# Fitting a minibinder to molybdopterin synthase

The surface we are looking at belongs to the catalytic subunit of molybdopterin synthase from Pseudomonadota. A helix offers a methionine and an isoleucine, strands contribute two tryptophans, and loops present a tyrosine and backbone groups available for hydrogen bonding. A 63-residue minibinder covers this patch with its first two helices and the loop between them.

Here is the target: MIRIQEQDFDIAAELQKLRGSQSSIGAIANFVGIMRDSNNGKDVSVMTLEHYPKMAEQILEGLEQQALQRWNLIDTVIIHRVGKLTPGDNIVLIAVASKHRHDAFAACEFLIDQLKTAGPFWKQERADGDTRWVEERDSDKLASKRWQRETEETSD

And here is the starting binder: SEEEREKYEYFKHIAKNFHYHGKHAGFSVEKVLEFLRDFAKIKGLSEEDYQEIKRLYFEIKAQ

This is the structural model for those sequences.
């Protein structure tokens, strides 16, 4: 299940929904991306995430289908926020349910890595009243190691 | 003008993103242009603005 939304999500409630979908679930693996309060010694107060709605939905659906084809999964959920975020806000939930832990961890890691490189979300930063966009290639490089840091405001 | 330069950079940013994600996802040019048209509708962009982003998209793709 894919959701792209401005509203926050309840991690515990989403994991309960995922678990309740199939009685044969033996493992759930998940990842939560969270907005940090600082980057490079500067306070970050607001970040705006943009996306291209129909393209973003198809890209995420494609990633979910790839995971379902590669591993023995029971169910998956990807919830990604867009719009205005502040420090401490949830950004993304990836959760994977499977019979055994290997498939859950492997598929979850695959989805995290693919979102870092193919994720159709980018940040809009504010510096002295100006609005600027992070270049896609630079965003991919930074996301490969520090997903949460890619969502922080940058000012130079 | 500064306003014109900012508008150009914004449209160029959009065109780069559509090219990058379209290429990475393996979408046809036709499919990418459908997504761009839908985006233009959502953002309330004029036909003139849409055509400029489309022009930039093909310019970037040709590089």

Every structure, and every gain, loss or tie in binding, is a computational estimate rather than a measurement. All swaps are made in the binder, each time on the running best, which at first is the starting sequence.

## 1. p.Tyr20His + p.Phe35Gln

Binder Tyr20, on helix 1, hydrogen-bonds to the backbone of target Thr117, while Phe35, on helix 2, rests against target Lys54, Met55 and Gln58. Compared with the running best, these swaps produce looser predicted binding. The binder can no longer be placed reliably, so we can only infer that smaller, more polar side chains cover too little surface.

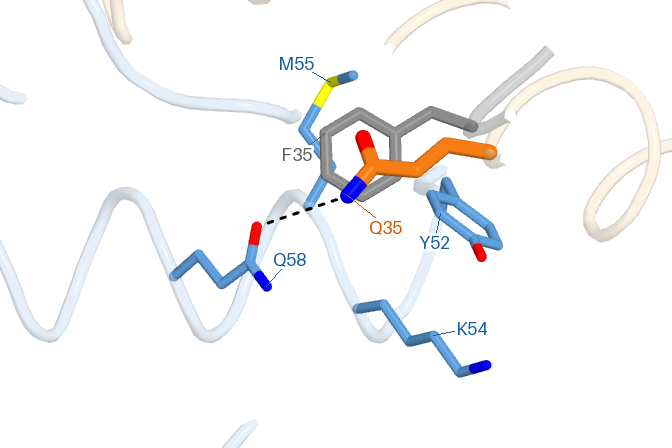
The swap p.Phe35Gln, with the old side chain gray, the new one orange, and target Tyr52, Lys54, Met55 and Gln58 blue. Dashes in these pictures mark polar contacts in a single prediction; the text counts only contacts that most of the models share.

## 2. p.Phe18Trp + p.Tyr20Asn

On helix 1, binder Phe18 lies against target Tyr52 and Met55, and Tyr20 reaches the backbone of target Thr117. Edited this way, the binder is expected to bind less strongly. No dependable arrangement emerges. Tryptophan may be too bulky here, or asparagine too short.

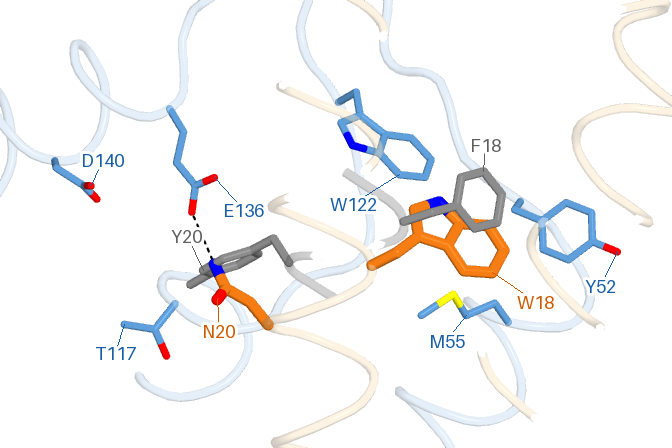
The swaps p.Phe18Trp + p.Tyr20Asn near target Tyr52, Met55, Thr117 and Trp122.

## 3. p.Tyr10Gln + p.Phe35Ile

Binder Tyr10, early in helix 1, leans on target Trp133, and Phe35 covers target Lys54, Met55 and Gln58. Given these swaps, predicted binding drops. The new contacts are uncertain, but removing two aromatic rings plausibly costs packing on both helices.

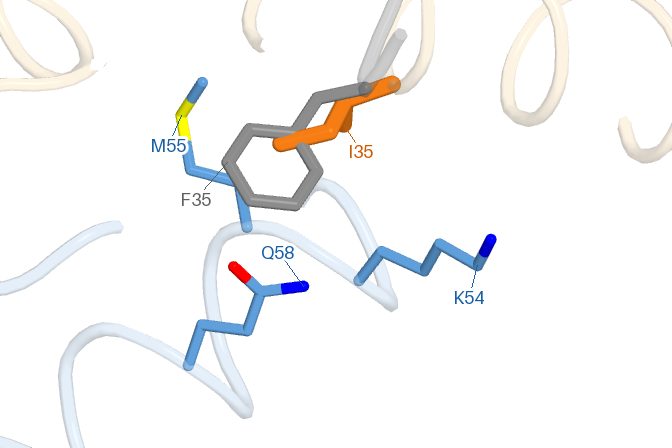
The swap p.Phe35Ile beside target Lys54, Met55 and Gln58.

## 4. p.Asn17Val + p.Lys43Tyr

Binder Asn17, on helix 1, touches and hydrogen-bonds to target Tyr52, while Lys43, on helix 2, forms a salt bridge with target Glu50. Should both be swapped, modelled recognition deteriorates sharply. There is no trustworthy complex to inspect, though valine's side chain cannot make that hydrogen bond and tyrosine lacks the positive charge.

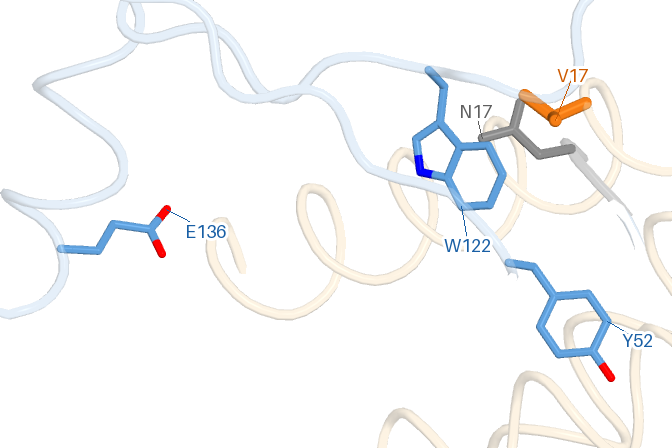
The swap p.Asn17Val with target Tyr52, Trp122 and Glu136.

## 5. p.Phe39Trp + p.Ile42Phe

Along helix 2, binder Phe39 meets target Tyr52, and Ile42 meets target Pro53. With both enlarged, the binder is predicted to bind about as before. Each new ring keeps the same partner, while binder His21 loses target Met55. The added bulk seems to buy nothing, and the starting sequence remains the running best.

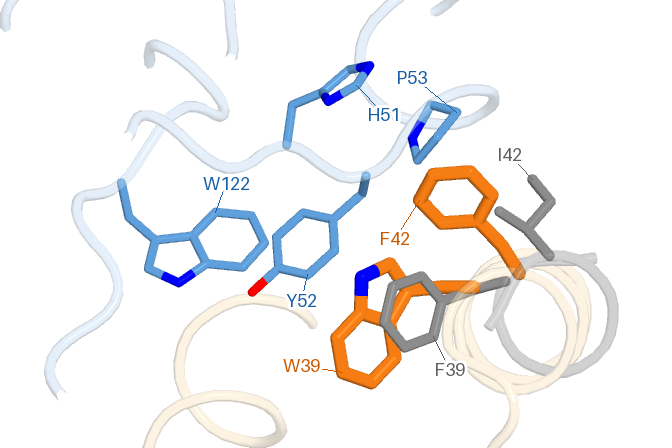
The swaps p.Phe39Trp + p.Ile42Phe near target His51, Tyr52, Pro53 and Trp122.

## 6. p.Tyr20Arg + p.Phe35Trp

We return to binder Tyr20, bonded to the backbone of target Thr117, and Phe35, lying over target Lys54, Met55 and Gln58. Against the running best, this pair produces much tighter predicted binding, and both swaps are carried forward.

Arg20 keeps the backbone bond and adds a salt bridge to target Glu136. Trp35 retains the old partners and extends to target Tyr52. Elsewhere, binder Phe18 gains target Trp122 and binder Ala25 gains target Ile59, although some other contacts lapse. A long, charged donor and a broader ring could both help, and we cannot divide the credit.

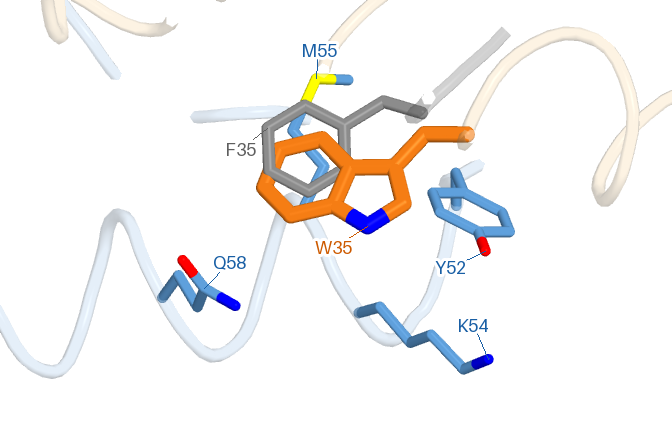
The swap p.Phe35Trp beside target Tyr52, Lys54, Met55 and Gln58.

## 7. p.Asn17Phe + p.Phe18Met

Binder Asn17 now touches target Trp122, and Phe18 sits among target Tyr52, Met55 and Trp122. If we make these swaps, the binder is expected to bind far less strongly. Its position becomes uncertain. Perhaps a ring at 17 crowds the interface, or flexible methionine cannot stand in for the ring at 18.

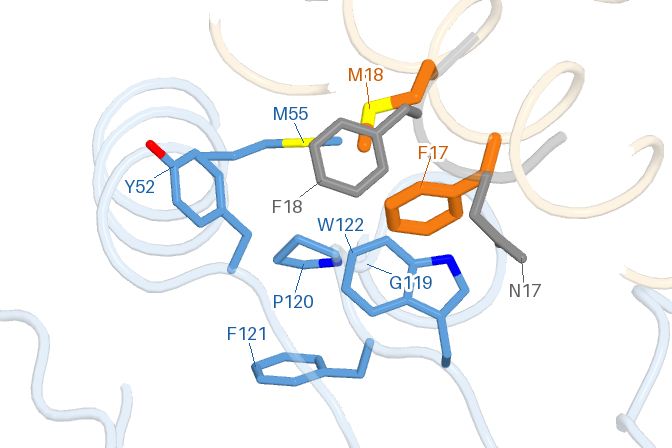
The swaps p.Asn17Phe + p.Phe18Met near target Tyr52, Met55, Pro120 and Trp122.

## 8. p.Arg20Asn + p.Ile42Glu

Binder Arg20 engages the target's Thr117 backbone and Glu136, while Ile42 now rests on target Tyr52. With these swaps, computed binding drops steeply. Asn20 finds no lasting partner, and Glu42 only grazes target Tyr52 and Pro53. The likely costs are lost reach and charge at 20, and a carboxylate replacing nonpolar packing at 42.

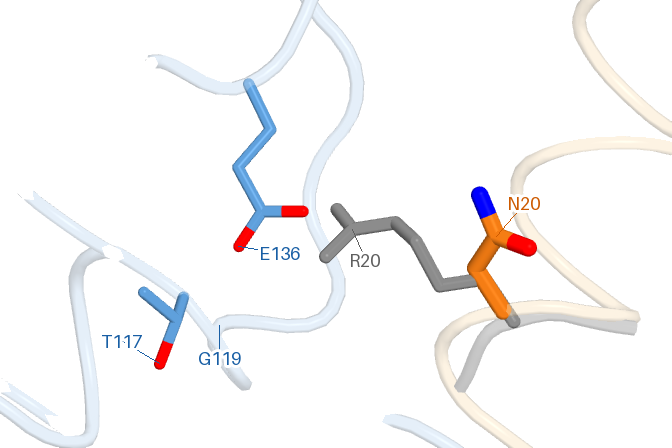
The swap p.Arg20Asn with target Thr117, Gly119 and Glu136.

## 9. p.His13Phe + p.Trp35Ser

Binder His13, on helix 1, contacts target Trp122 and Trp133, and Trp35 spans target Tyr52, Lys54, Met55 and Gln58. Should these swaps be made, predicted recognition deteriorates greatly. Phe13 keeps both tryptophans. Ser35 hydrogen-bonds to the backbone of target Pro53 but retains only Met55 of its former partners, suggesting that one small polar contact cannot repay the loss of a broad ring.

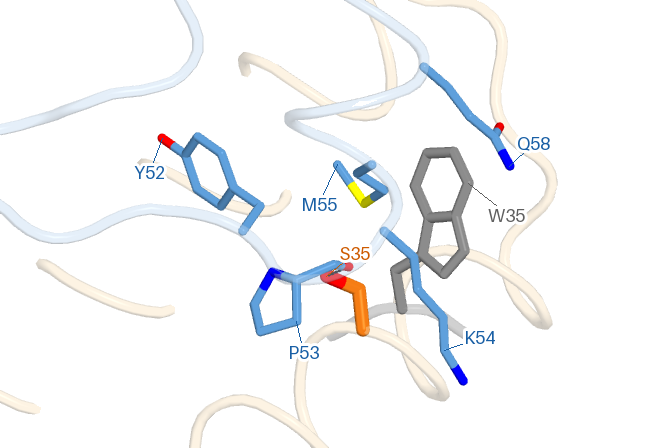
The swap p.Trp35Ser beside target Tyr52, Pro53, Lys54, Met55 and Gln58.

## 10. p.His24Asn + p.Phe39Tyr

Binder His24, late in helix 1, touches target Ala118, and Phe39 now lies against target Glu50, Tyr52 and Trp122. Carrying these swaps, the binder is predicted to bind more readily, and it becomes the running best. Asn24 has no stable contact, Tyr39 keeps target Tyr52 and Trp122, and binder Tyr10 loses a hydrogen bond to target Glu50. These contacts do not explain the gain.

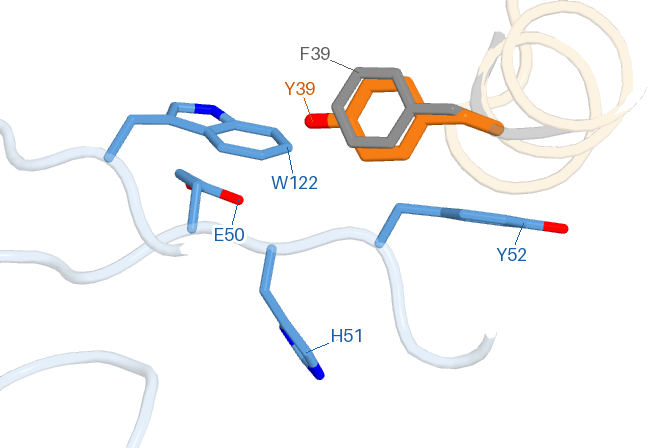
The swap p.Phe39Tyr near target Glu50, His51, Tyr52 and Trp122.

## 11. p.Phe18Ile + p.Phe27Leu

Binder Phe18 nestles against target Tyr52, Met55 and Trp122, while Phe27, in the loop, covers target Gln58 and Ile59. Relative to the running best, the swaps produce far looser modelled binding. No reliable placement remains. Both replacements are still hydrophobic, so ring size or shape probably matters at one or both sites.

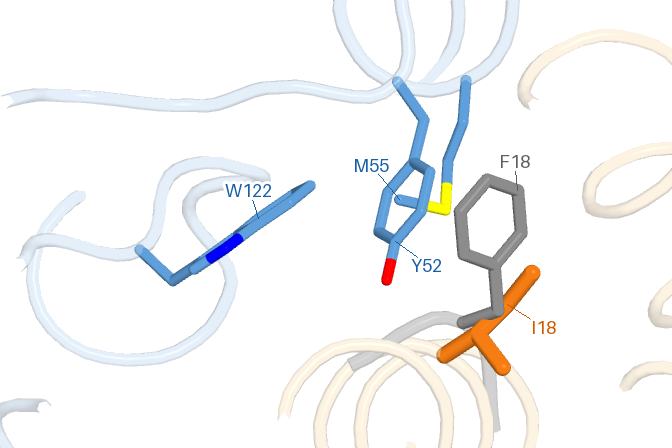
The swap p.Phe18Ile among target Tyr52, Met55 and Trp122.

## 12. p.His21Ile + p.Trp35His

Binder His21, on helix 1, touches target Met55 and Pro120, and Trp35 stretches across target Tyr52, Lys54, Met55 and Gln58. So edited, the binder is expected to bind much less strongly. Ile21 adds target Ile59 and Trp122, and new backbone hydrogen bonds appear nearby, but His35 gives up target Lys54 and Gln58. The smaller ring at 35, or lost polarity at 21, may outweigh those additions.

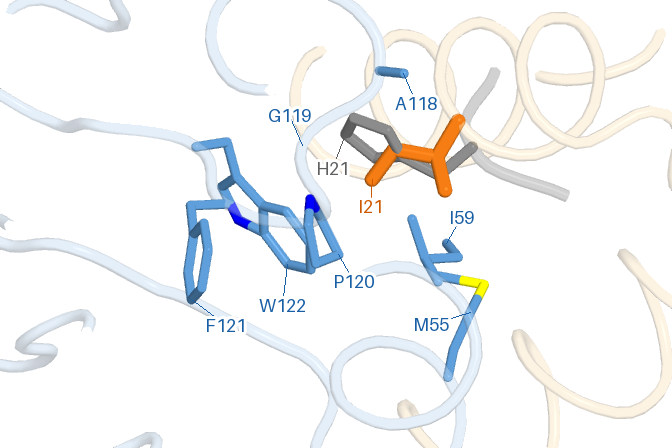
The swap p.His21Ile with target Met55, Ile59, Pro120 and Trp122.

## 13. p.His13Leu + p.Phe18Met

Binder His13 rests on target Trp122 and Trp133, and Phe18 on target Tyr52, Met55 and Trp122. Given this pair, predicted binding falls a long way. Leu13 keeps both partners, whereas Met18 loses target Trp122. This aromatic patch may prefer flat rings, in keeping with the earlier design containing Met18, though neither isolates that swap.

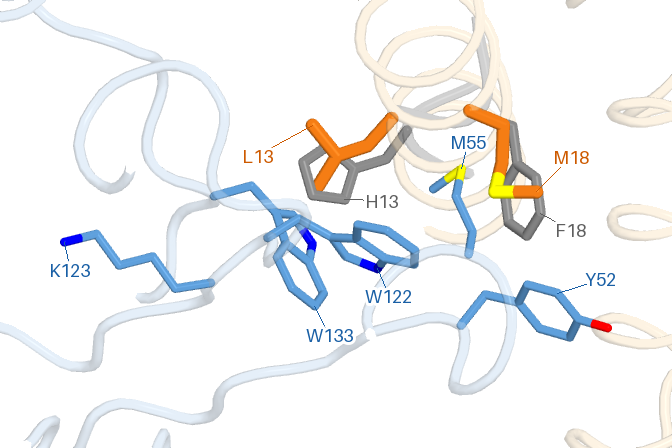
The swaps p.His13Leu + p.Phe18Met near target Tyr52, Met55, Trp122 and Trp133.

## 14. p.Phe27Tyr + p.Tyr39Arg

Binder Phe27 lies on target Gln58 and Ile59, and Tyr39 on target Tyr52 and Trp122. Should we swap both, computed recognition deteriorates severely. Tyr27 only brushes its partners. Arg39 forms a salt bridge with target Glu50, bonds to the backbone of His51 and keeps Tyr52, but leaves Trp122. The new polar contacts apparently cannot make up for the lost packing.

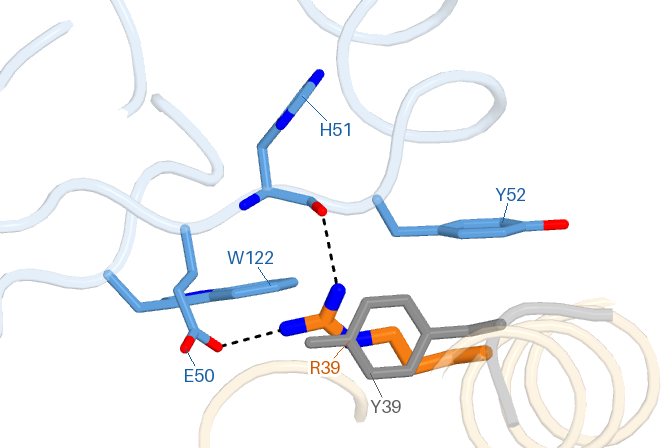
The swap p.Tyr39Arg beside target Glu50, His51, Tyr52 and Trp122.

## 15. p.His13Phe + p.His21Asn

Here two binder histidines change: His13, against target Trp122 and Trp133, and His21, against target Met55 and Pro120. The binder is now predicted to bind more readily, and both swaps enter the running best.

Phe13 adds target Lys123. Asn21 keeps its old partners, gains target Ile59, and hydrogen-bonds to target Trp122 and the Gly119 backbone, which binder Arg20 now reaches too. A compact amide seems well matched to these polar groups. Finding Phe13 in an improved design also points to Ser35 as the likelier problem in design 9.

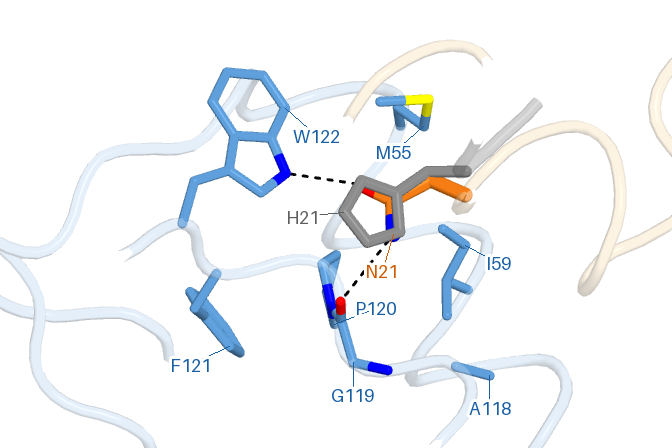
The swap p.His21Asn with target Met55, Ile59, Gly119, Pro120 and Trp122.

## 16. p.Asn21His + p.Arg55Lys

Binder Asn21 holds those bonds to target Gly119 and Trp122, while the binder's own Arg55, on helix 3, has no regular target contact. Compared with the running best, these swaps produce looser predicted binding. His21 touches target Met55, Pro120 and Trp122 but makes neither hydrogen bond, and binder Arg20 releases Gly119. Since binder Lys55 also lacks a steady partner, position 21 is the probable cause.

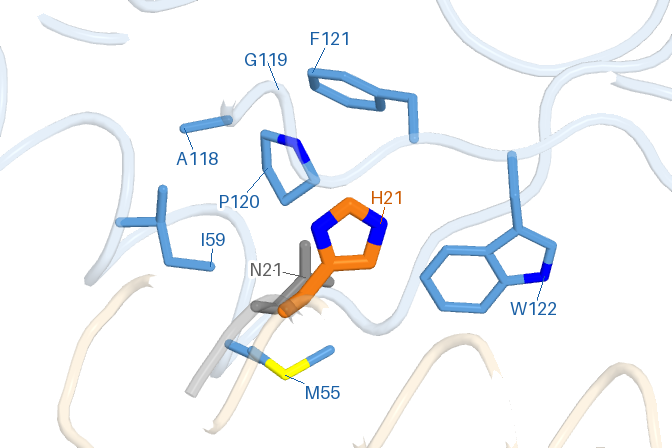
The swap p.Asn21His with target Met55, Ile59, Gly119, Pro120 and Trp122.

## 17. p.Arg20Tyr + p.Trp35Phe

Binder Arg20 bonds to the target backbone at Thr117 and Gly119, and Trp35 covers target Tyr52, Lys54, Met55 and Gln58. If both return to their starting identities, the binder is expected to bind far less strongly. Tyr20 holds no steady contact, and Phe35 keeps only target Tyr52 and Met55. The pair from design 6 thus seems to matter in this setting too.

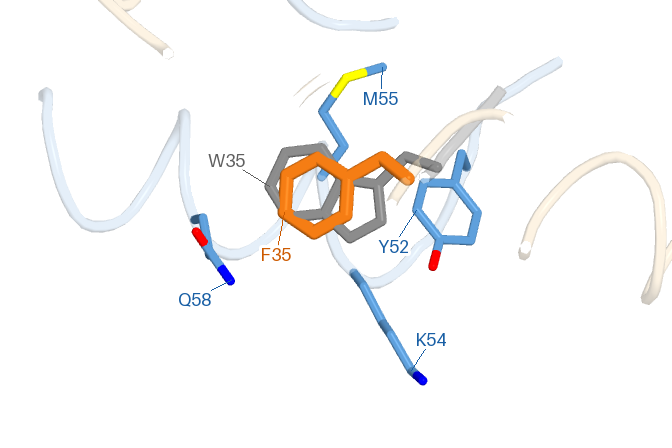
The swap p.Trp35Phe beside target Tyr52, Lys54, Met55 and Gln58.

## What this surface asks of a binder

The overall best is design 15: SEEEREKYEYFKFIAKNFHRNGKNAGFSVEKVLEWLRDYAKIKGLSEEDYQEIKRLYFEIKAQ

It carries p.His13Phe + p.Tyr20Arg + p.His21Asn + p.His24Asn + p.Phe35Trp + p.Phe39Tyr. Its interface is confidently modelled, and its predicted binding is far better than at the start.

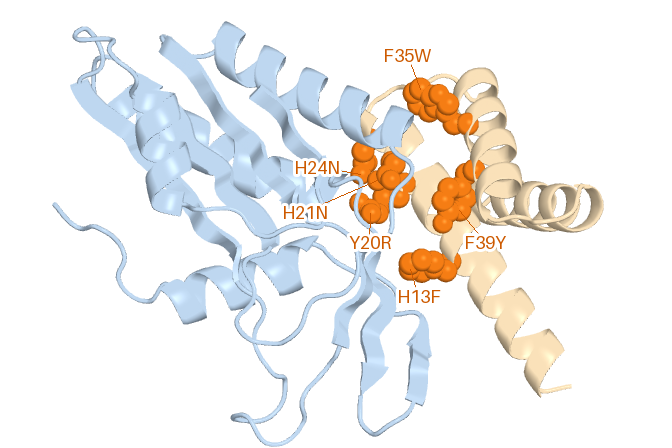
The whole final complex, with the target pale blue, the binder pale orange, and side chains that differ from the start as orange spheres.

The predictions favor an aromatic core around target Tyr52, Met55 and Trp122. The binder supplies phenylalanine at 18, a broad tryptophan at 35 that also covers target Lys54 and Gln58, and tyrosine at 39, which hydrogen-bonds to target Glu50 in the final model. On the flanks, binder Tyr10 and Phe13 meet target Trp133, and binder Phe27 covers target Gln58 and Ile59.

Along the target backbone at Thr117 and Gly119, they favor hydrogen-bond donors of suitable length: a long arginine at binder position 20 and a compact asparagine at 21. Binder Asn24 joins them in the final model, though its contacts come and go.

The predictions argue against replacing Phe18, shrinking Trp35, shortening Arg20, or trading ring packing for a new salt bridge. Both designs with a hydrophobic residue at 17 also fare badly. Because every swap comes paired with another, these preferences remain inferences, but together they favor keeping the rings in place and fitting polar side chains to the target backbone beside them.